# Side-chain choices in an antibody against a RING-type domain

The surface covered by this antibody consisted mainly of a short helix, bearing arginines and hydrophobic side chains, and a neighbouring loop rich in nonpolar residues. It belonged to a RING-type domain-containing protein from Agaricomycetes incertae sedis, and the sequence used may represent only one domain of that protein. All structures and binding effects described here were computed, and none was measured.

Target sequence: MVQDILGPASPGAQGGAAPAGGADDEAATALQGRIEMQRRRVTKDGRVKLKLTLLGAVVDKCGICLSQFKDRDEAMLGPKCQHAYHDRCLRRWLAMNRTCPICREALSLGEE

Starting antibody Fv: VH: EVKLVESEGGLVQPGSSMKFSCTASGFTFSDYWMAWVRQVPGKGLEWVANINPNSIFIDYLDSLKSRFIISRDNAKNILYLQMSSLKSEDTATYYCARLNFEFDLLYWGQGTTLTVSS VL: DIVMTQSQKFMSTSVGDRVSVTCKASQNIDDFLAWYQQKPGQSPKALIYSATSRHSGVPDRFTGSGSGTDFTLTINNVQSEDLAYFCQQGLGFTFTFGGGTKLEIK

Predicted starting complex, target first:
Amino acid sequence: MVQDILGPASPGAQGGAAPAGGADDEAATALQGRIEMQRRRVTKDGRVKLKLTLLGAVVDKCGICLSQFKDRDEAMLGPKCQHAYHDRCLRRWLAMNRTCPICREALSLGEE
Amino acid sequence: EVKLVESEGGLVQPGSSMKFSCTASGFTFSDYWMAWVRQVPGKGLEWVANINPNSIFIDYLDSLKSRFIISRDNAKNILYLQMSSLKSEDTATYYCARLNFEFDLLYWGQGTTLTVSS
Amino acid sequence: DIVMTQSQKFMSTSVGDRVSVTCKASQNIDDFLAWYQQKPGQSPKALIYSATSRHSGVPDRFTGSGSGTDFTLTINNVQSEDLAYFCQQGLGFTFTFGGGTKLEIK
Repeated sequence: MVQDILGPASPGAQGGAAPAGGADDEAATALQGRIEMQRRRVTKDGRVKLKLTLLGAVVDKCGICLSQFKDRDEAMLGPKCQHAYHDRCLRRWLAMNRTCPICREALSLGEE
Repeated sequence: EVKLVESEGGLVQPGSSMKFSCTASGFTFSDYWMAWVRQVPGKGLEWVANINPNSIFIDYLDSLKSRFIISRDNAKNILYLQMSSLKSEDTATYYCARLNFEFDLLYWGQGTTLTVSS
Repeated sequence: DIVMTQSQKFMSTSVGDRVSVTCKASQNIDDFLAWYQQKPGQSPKALIYSATSRHSGVPDRFTGSGSGTDFTLTINNVQSEDLAYFCQQGLGFTFTFGGGTKLEIK
């Protein structure tokens, strides 16, 4: 089962240490958005350079599949770590896990 | 032109070790998750292991994780499967496969056969 | 662990027929399901990803449907080359396959 192999799937292993105050055991909610192509940059040789952003953060490639984001991709951002993922990649991971795939901080999908 | 070529299989005795390699070409190997899948003669497919591009995420079928080690060499474009303490139930055709972005197995090698027999 | 069940191991059919191959997951896997075709002596070939999406070059006579726990691959106009079909779930990055359904073409 992926829980035992890929990460700290054990519910109690990682949660205990509380920062100061607040809802210390609650996982941060991934922020959903769309990739936006940022303003053009002109390089020294005259070529246009574009940057991709997700909710204002500069991003490049999905932290799971490692494919470069395309303009208007649906994607998610870890609110603290700012690691970025395709929406479907992170949903697949969080269906069986409760952590950011890269930094292992607690992370969950927003739900009702 | 994506190609995945597994190393030659063989006949080994129970308790032996063996290492398969899979040489990749036609794509940027270091960009992709890779997997090993096996097929017992006359039976279906069984996932063995997968590994992400930088080898930080590695997963195994639970029954195999004490005996099998997946690894990769991105400089040489080679995926590996080290198998130890082999048992007769490990007899199968082993496939190297590249995961697609939806984590289906779009490209497969031709397969290499391991036979574990007394 | 997630068990994928293809209850029909063999199905008899004829060229030109319409056939439905079913796959059932032991728990909700949303649409994280793929379908594969395998001919004797060959490696599997990916047909469908995300339950309903055809890979490039796959004929539209192959249609994937379903979500959650019940999935179907519908094959229209069965041809002499249609042989074995497997489903695969990939939720959480650990994969399991159905046992396969082999078409016997008459």

Residues are numbered sequentially along each chain, not by an antibody numbering scheme. In the starting model, heavy-chain Trp33, Pro53 and Phe101 covered the target loop from Ile64 to Ser67. The light chain and heavy-chain Glu102 faced the target helix from Arg88 to Met96, and heavy-chain Phe103 touched both elements. Each variant was made from, and compared with, the working design, meaning the best design up to that point.

## Around target Trp93 and Met96

Light-chain L91Y made predicted binding much weaker. Leu91, in CDR-L3, had packed against target Ala95 and Met96, whereas the tyrosine variant could not be placed on the target with confidence. A large, rigid ring may have been difficult to accommodate against the helix. Leucine was retained.

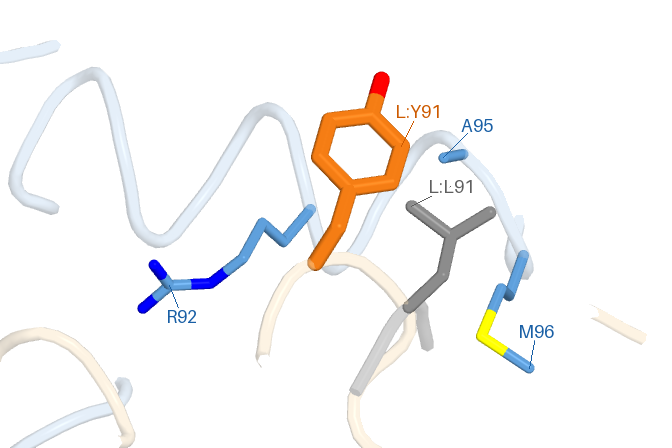
Light-chain L91Y near target Arg92, Ala95 and Met96, with the old side chain in gray, the new one in orange and target residues in blue. Each close-up shows one of several predicted models, with close polar atoms joined by dashes; the text follows the consensus of the predictions, so the two can differ.

Heavy-chain D59M was predicted to be beneficial. Asp59, in CDR-H2, had no consistent contact with the target, but methionine reached target Gly15 and Trp93. The antibody shifted, bringing heavy-chain Phe57 against target Ile64 and light-chain Phe93 against target Cys89, while heavy-chain Phe101 left target Cys65. A flexible, nonpolar side chain probably suited the tryptophan ring better than a short, charged one. This variant became the working design.

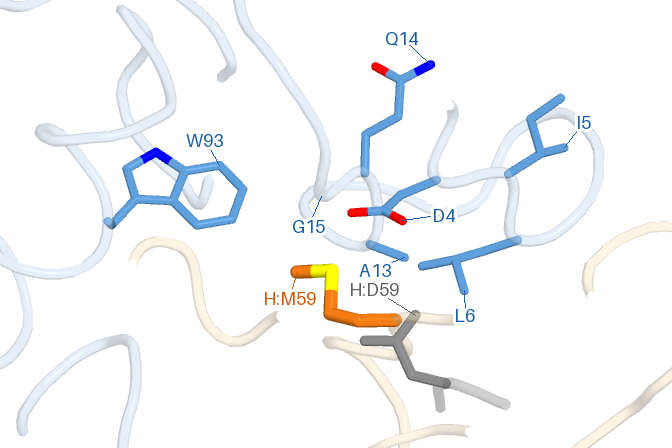
Heavy-chain D59M, with target residues including Gly15 and Trp93.

The light-chain combination D31R+S50A+F93I was predicted to be strongly deleterious. Asp31 had formed a salt bridge with target Arg88, Ser50 had grazed the same arginine, and Phe93 had packed against target Ile64, Cys89, Arg92 and Trp93. No reliable complex emerged for the variant, and it was discarded. Placing a positive charge beside Arg88 was a plausible liability, although the three effects could not be separated.

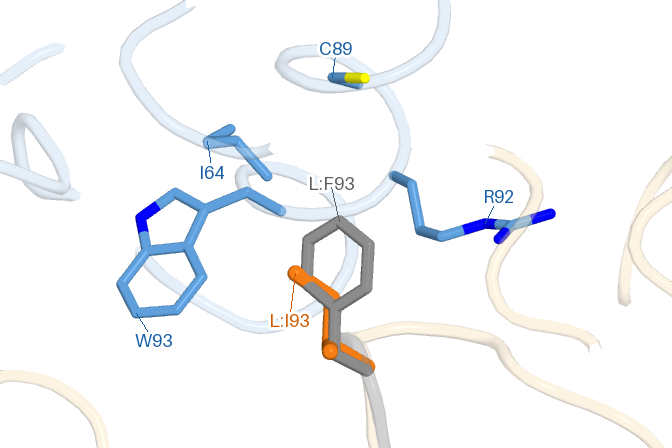
Light-chain F93I, one substitution of the combination, beside target Ile64, Cys89, Arg92 and Trp93.

With light-chain F93I alone, predicted binding was weaker. Of the phenylalanine's four partners, isoleucine kept only target Arg92, and in the shifted complex heavy-chain Phe57 lost target Ile64. Isoleucine branches close to the backbone, and its shape may have spanned this patch poorly. The penalty was smaller than for the triple variant, suggesting that D31R, S50A or both had added to that loss. Phe93 stayed.

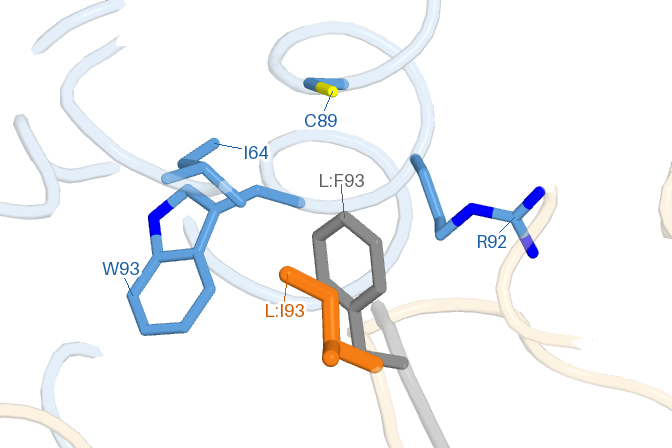
Light-chain F93I alone, with target Ile64, Cys89, Arg92 and Trp93.

Light-chain L91A also weakened predicted binding and was not kept. Alanine still touched target Met96 but lost Ala95, and a new contact between light-chain Phe32 and target Arg91 in the shifted complex did not compensate. Since both tyrosine and alanine had fared worse than leucine, the position appeared to suit a side chain of intermediate size.

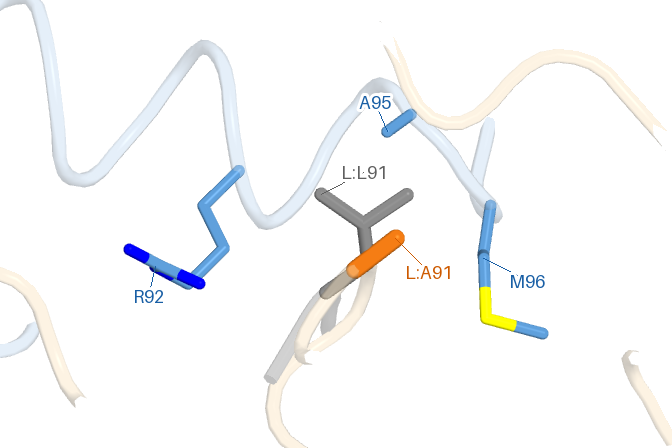
Light-chain L91A beside target Arg92, Ala95 and Met96.

## The target's loop backbone and helix arginines

Heavy-chain N52Q gave stronger predicted binding. Asn52, in CDR-H2, had only brushed target Ile64 and Leu66. Glutamine hydrogen-bonded to the backbone of target Gly63 and Ile64 and packed against Leu66, so its extra methylene group apparently brought the amide within reach of the loop. The antibody also moved: heavy-chain Asp62 and light-chain Asp1 met target Met1, while heavy-chain Phe57 lost target Ile64. N52Q joined D59M in the working design.

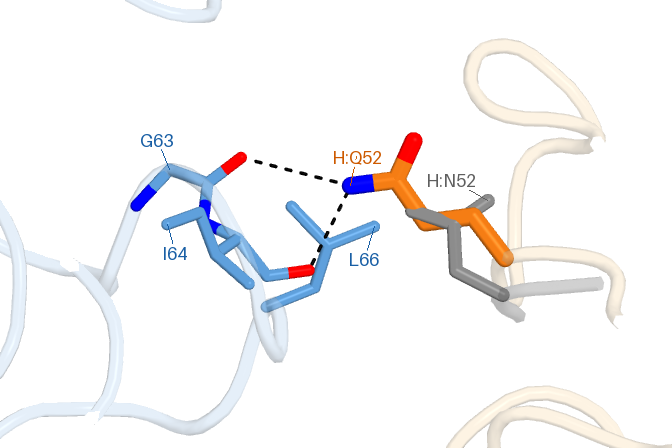
Heavy-chain N52Q beside target Gly63, Ile64 and Leu66.

For light-chain F32E, the predicted effect was strongly deleterious. Phe32, in CDR-L1, had packed against target Arg88 and Arg92, and the glutamate variant had no dependable binding geometry. An acid might seem a natural partner for arginines, but heavy-chain Glu102 and light-chain Asp31 already supplied negative charge there. The substitution probably crowded like charges together while removing a flat surface on which arginine side chains could rest. It was rejected.

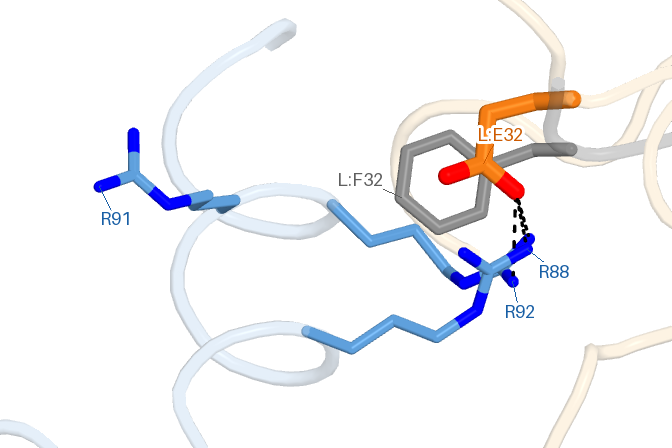
Light-chain F32E among target Arg88, Arg91 and Arg92.

Predicted binding was much weaker for heavy-chain F57Y+F101Y together with light-chain G92T. Heavy-chain Phe57 had contacted target Leu6 and Pro101, heavy-chain Phe101 had covered target Cys65 and Ser67, and light-chain Gly92 had made a backbone-to-backbone hydrogen bond with target Arg92. The variant's position on the target was uncertain, and it was dropped. The added hydroxyls may have lacked partners, or threonine may have distorted the backbone at the former glycine, but neither explanation was tested separately.

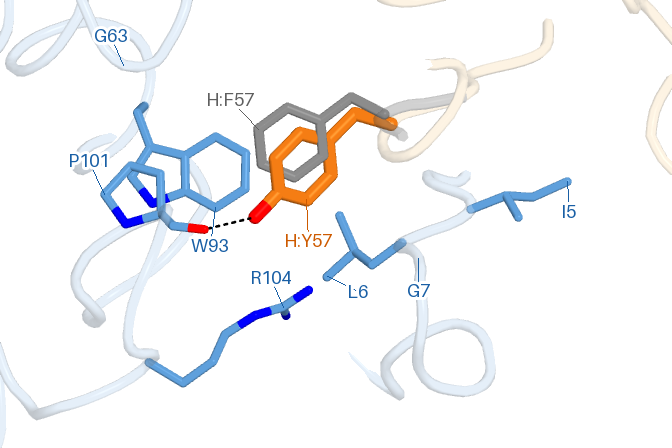
Heavy-chain F57Y, with surrounding target residues including Leu6, Trp93 and Pro101.

Heavy-chain Q52N+N54I+F103L greatly weakened predicted binding. Returning to asparagine at position 52 removed the hydrogen bonds to the target loop, and Ile54 only skimmed target Leu66, against which Asn54 had packed. In CDR-H3, Phe103 had packed against target Cys65 and Arg92, whereas Leu103 made only a backbone hydrogen bond to Arg92. As the complex shifted, heavy-chain Trp33 lost its packing on target Ile64, and contacts with target Met1 were lost as well. The outcome agreed with the earlier advantage of glutamine, though all three substitutions could have contributed. None was kept.

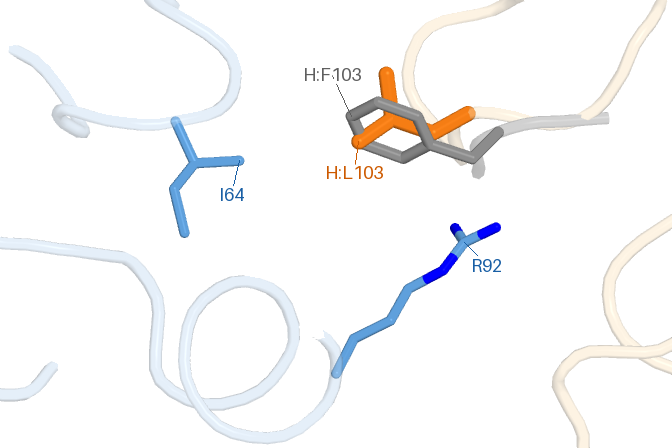
Heavy-chain F103L near target Ile64 and Arg92, with the old binder superimposed on the new pose.

Light-chain F32Y was predicted to be deleterious, though less so than glutamate at the same position. Tyrosine preserved the packing against target Arg88 and Arg92 and added a hydrogen bond to the Arg88 backbone. However, the antibody shifted, and heavy-chain Asp62 and light-chain Asp1 lost target Met1. The local contacts alone did not explain the result, which showed that an extra hydrogen bond need not improve a whole interface. Phenylalanine remained.

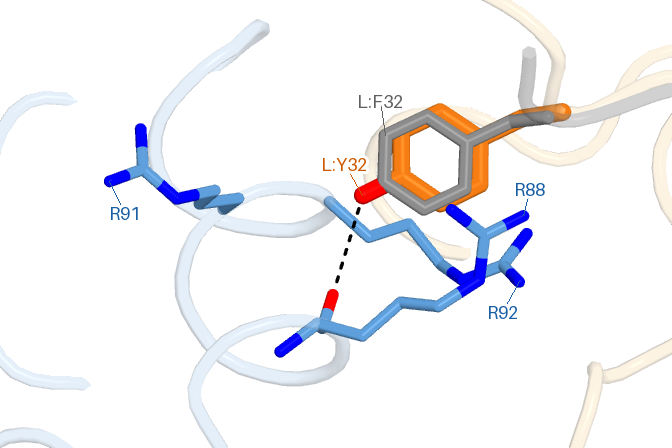
Light-chain F32Y with target Arg88, Arg91 and Arg92.

## Along the face of the target helix

Combining heavy-chain F57L with light-chain S50M+G90R led to much weaker predicted binding. Heavy-chain residue 57 exchanged target Leu6 and Pro101 for Ile5 and Trp93. In the light chain, Met50 packed against target Arg88 in place of the serine's hydrogen bond, Arg90 kept the glycine's backbone hydrogen bond to target Arg92, and Leu91 lost contact with target Arg92 and Met96. A bulky positive residue beside the target's arginines and the loss of a polar partner were both plausible causes. The working design was unchanged.

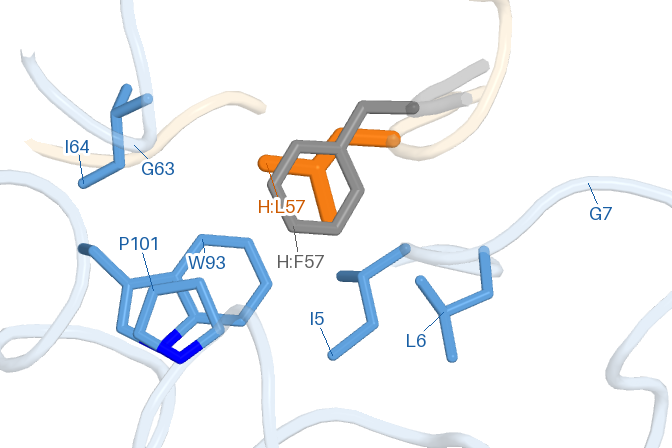
Heavy-chain F57L, with target residues including Ile5, Leu6, Trp93 and Pro101.

Heavy-chain F57L with light-chain L91N+F93L was predicted to be beneficial. Heavy-chain Leu57 packed against target Trp93 instead of Leu6 and Pro101. Light-chain Asn91 kept target Ala95 but gave up Arg92 and Met96, and light-chain Leu93 kept target Arg92 and Trp93 but gave up Ile64. Elsewhere, light-chain Phe32 gained target Arg91, and light-chain Gly90 lost its hydrogen bond to target Arg92.

These contacts did not readily explain the gain, and no single substitution could be credited. Still, asparagine resembles leucine in size, and Leu93 reached the target tryptophan that isoleucine had missed. F57L was evidently tolerable in this setting, which made the light-chain substitutions likelier causes of the preceding loss. All three were carried into the working design.

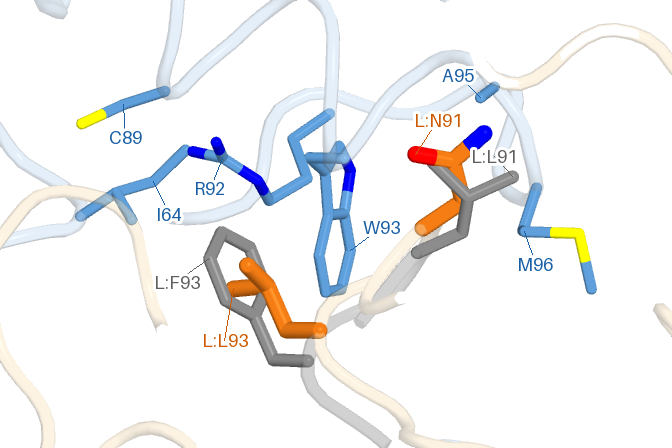
Light-chain L91N+F93L, with target Ile64, Cys89, Arg92, Trp93, Ala95 and Met96.

Light-chain D31L weakened predicted binding and was set aside. The salt bridge to target Arg88 disappeared, and leucine found no lasting contact, although heavy-chain Leu57 gained target Pro101. Together with the earlier combination containing D31R, this suggested that the position needed its negative charge.

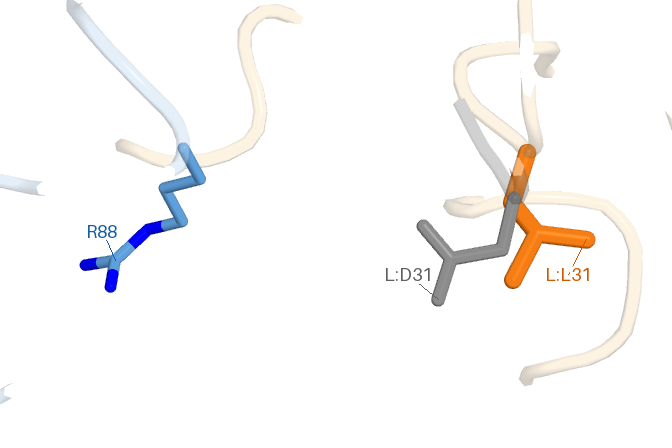
Light-chain D31L beside target Arg88.

## The heavy chain over target Ile64 and Leu66

Heavy-chain P53V+I56M with light-chain Q27G was predicted to be strongly deleterious. Heavy-chain Pro53 had packed against target Leu66, heavy-chain Ile56 had no regular partner, and light-chain Gln27 had lightly touched target Ala95 and Met96. The variant yielded no trustworthy complex and was not adopted. Removing a proline and introducing a glycine could each have loosened a binding loop, but the cause remained unresolved.

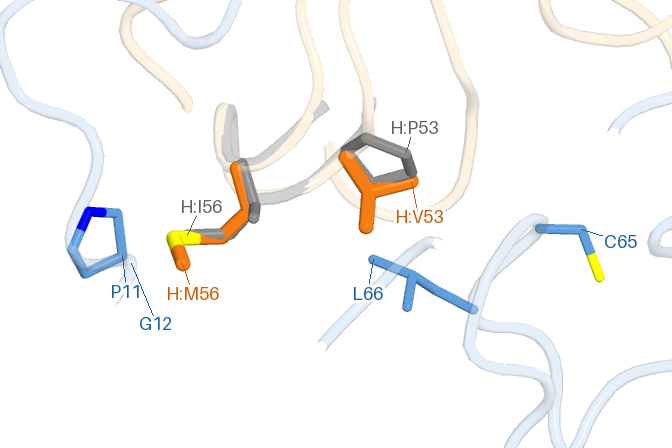
Heavy-chain P53V+I56M near target Pro11, Gly12, Cys65 and Leu66, with the variant superimposed on the earlier design's pose.

After heavy-chain F103V, predicted binding was much weaker. Phe103 had lain against target Ile64 and Arg92, linking the loop and the helix, and with valine the antibody could not be positioned confidently. Valine was probably too short to bridge the two, consistent with the lost packing in the earlier variant containing F103L. Phenylalanine was retained.

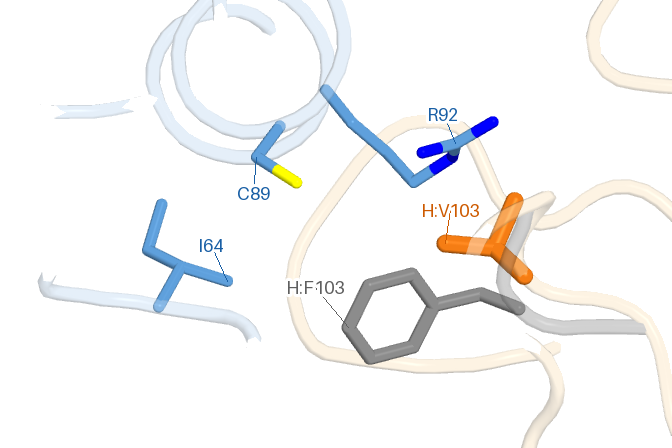
Heavy-chain F103V near target Ile64, Cys89 and Arg92, with the variant superimposed on the earlier design's pose.

## The interface as a whole

The best design carried heavy-chain N52Q+F57L+D59M and light-chain L91N+F93L. Its predicted binding was much stronger than that of the starting antibody, and its interface was modelled with confidence.

Final antibody Fv: VH: EVKLVESEGGLVQPGSSMKFSCTASGFTFSDYWMAWVRQVPGKGLEWVANIQPNSILIMYLDSLKSRFIISRDNAKNILYLQMSSLKSEDTATYYCARLNFEFDLLYWGQGTTLTVSS VL: DIVMTQSQKFMSTSVGDRVSVTCKASQNIDDFLAWYQQKPGQSPKALIYSATSRHSGVPDRFTGSGSGTDFTLTINNVQSEDLAYFCQQGNGLTFTFGGGTKLEIK

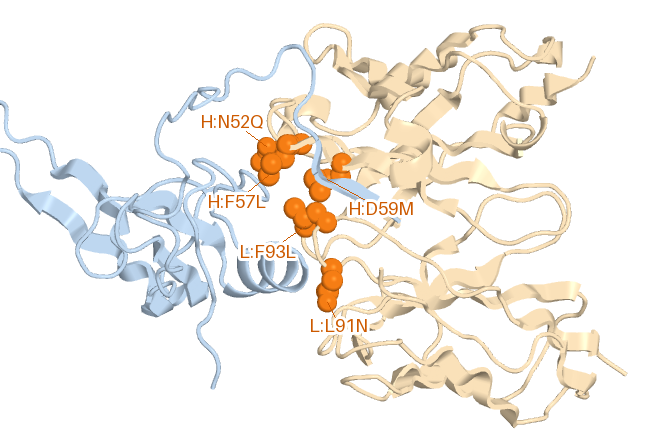
The final complex, with the target in pale blue, the antibody in pale orange and side chains that differ from the start as orange spheres.

At target Arg88 and Arg92, the predictions favored a mixture of acidic and aromatic partners. Heavy-chain Glu102 and light-chain Asp31 supplied salt bridges, light-chain Phe32 supplied a flat nonpolar face, and light-chain Ser50 and Gly92 added hydrogen bonds. Heavy-chain Phe103 provided a ring large enough to connect Arg92 with the target loop.

Along that loop, they favored glutamine at heavy-chain position 52, long enough to reach the backbone, alongside the retained Trp33, Pro53, Asn54 and Phe101. Target Trp93 was best served by nonpolar side chains: heavy-chain Met59 and, as part of a combination, heavy-chain Leu57 and light-chain Leu93. A medium-sized residue suited light-chain position 91.

The predictions argued against removing the charge of light-chain Asp31, replacing light-chain Phe32 with glutamate or tyrosine, or shrinking heavy-chain Phe103. They also disfavored isoleucine at light-chain position 93 and either alanine or tyrosine at light-chain position 91. New arginines near the target's own looked unfavorable too, although that evidence came only from combined substitutions.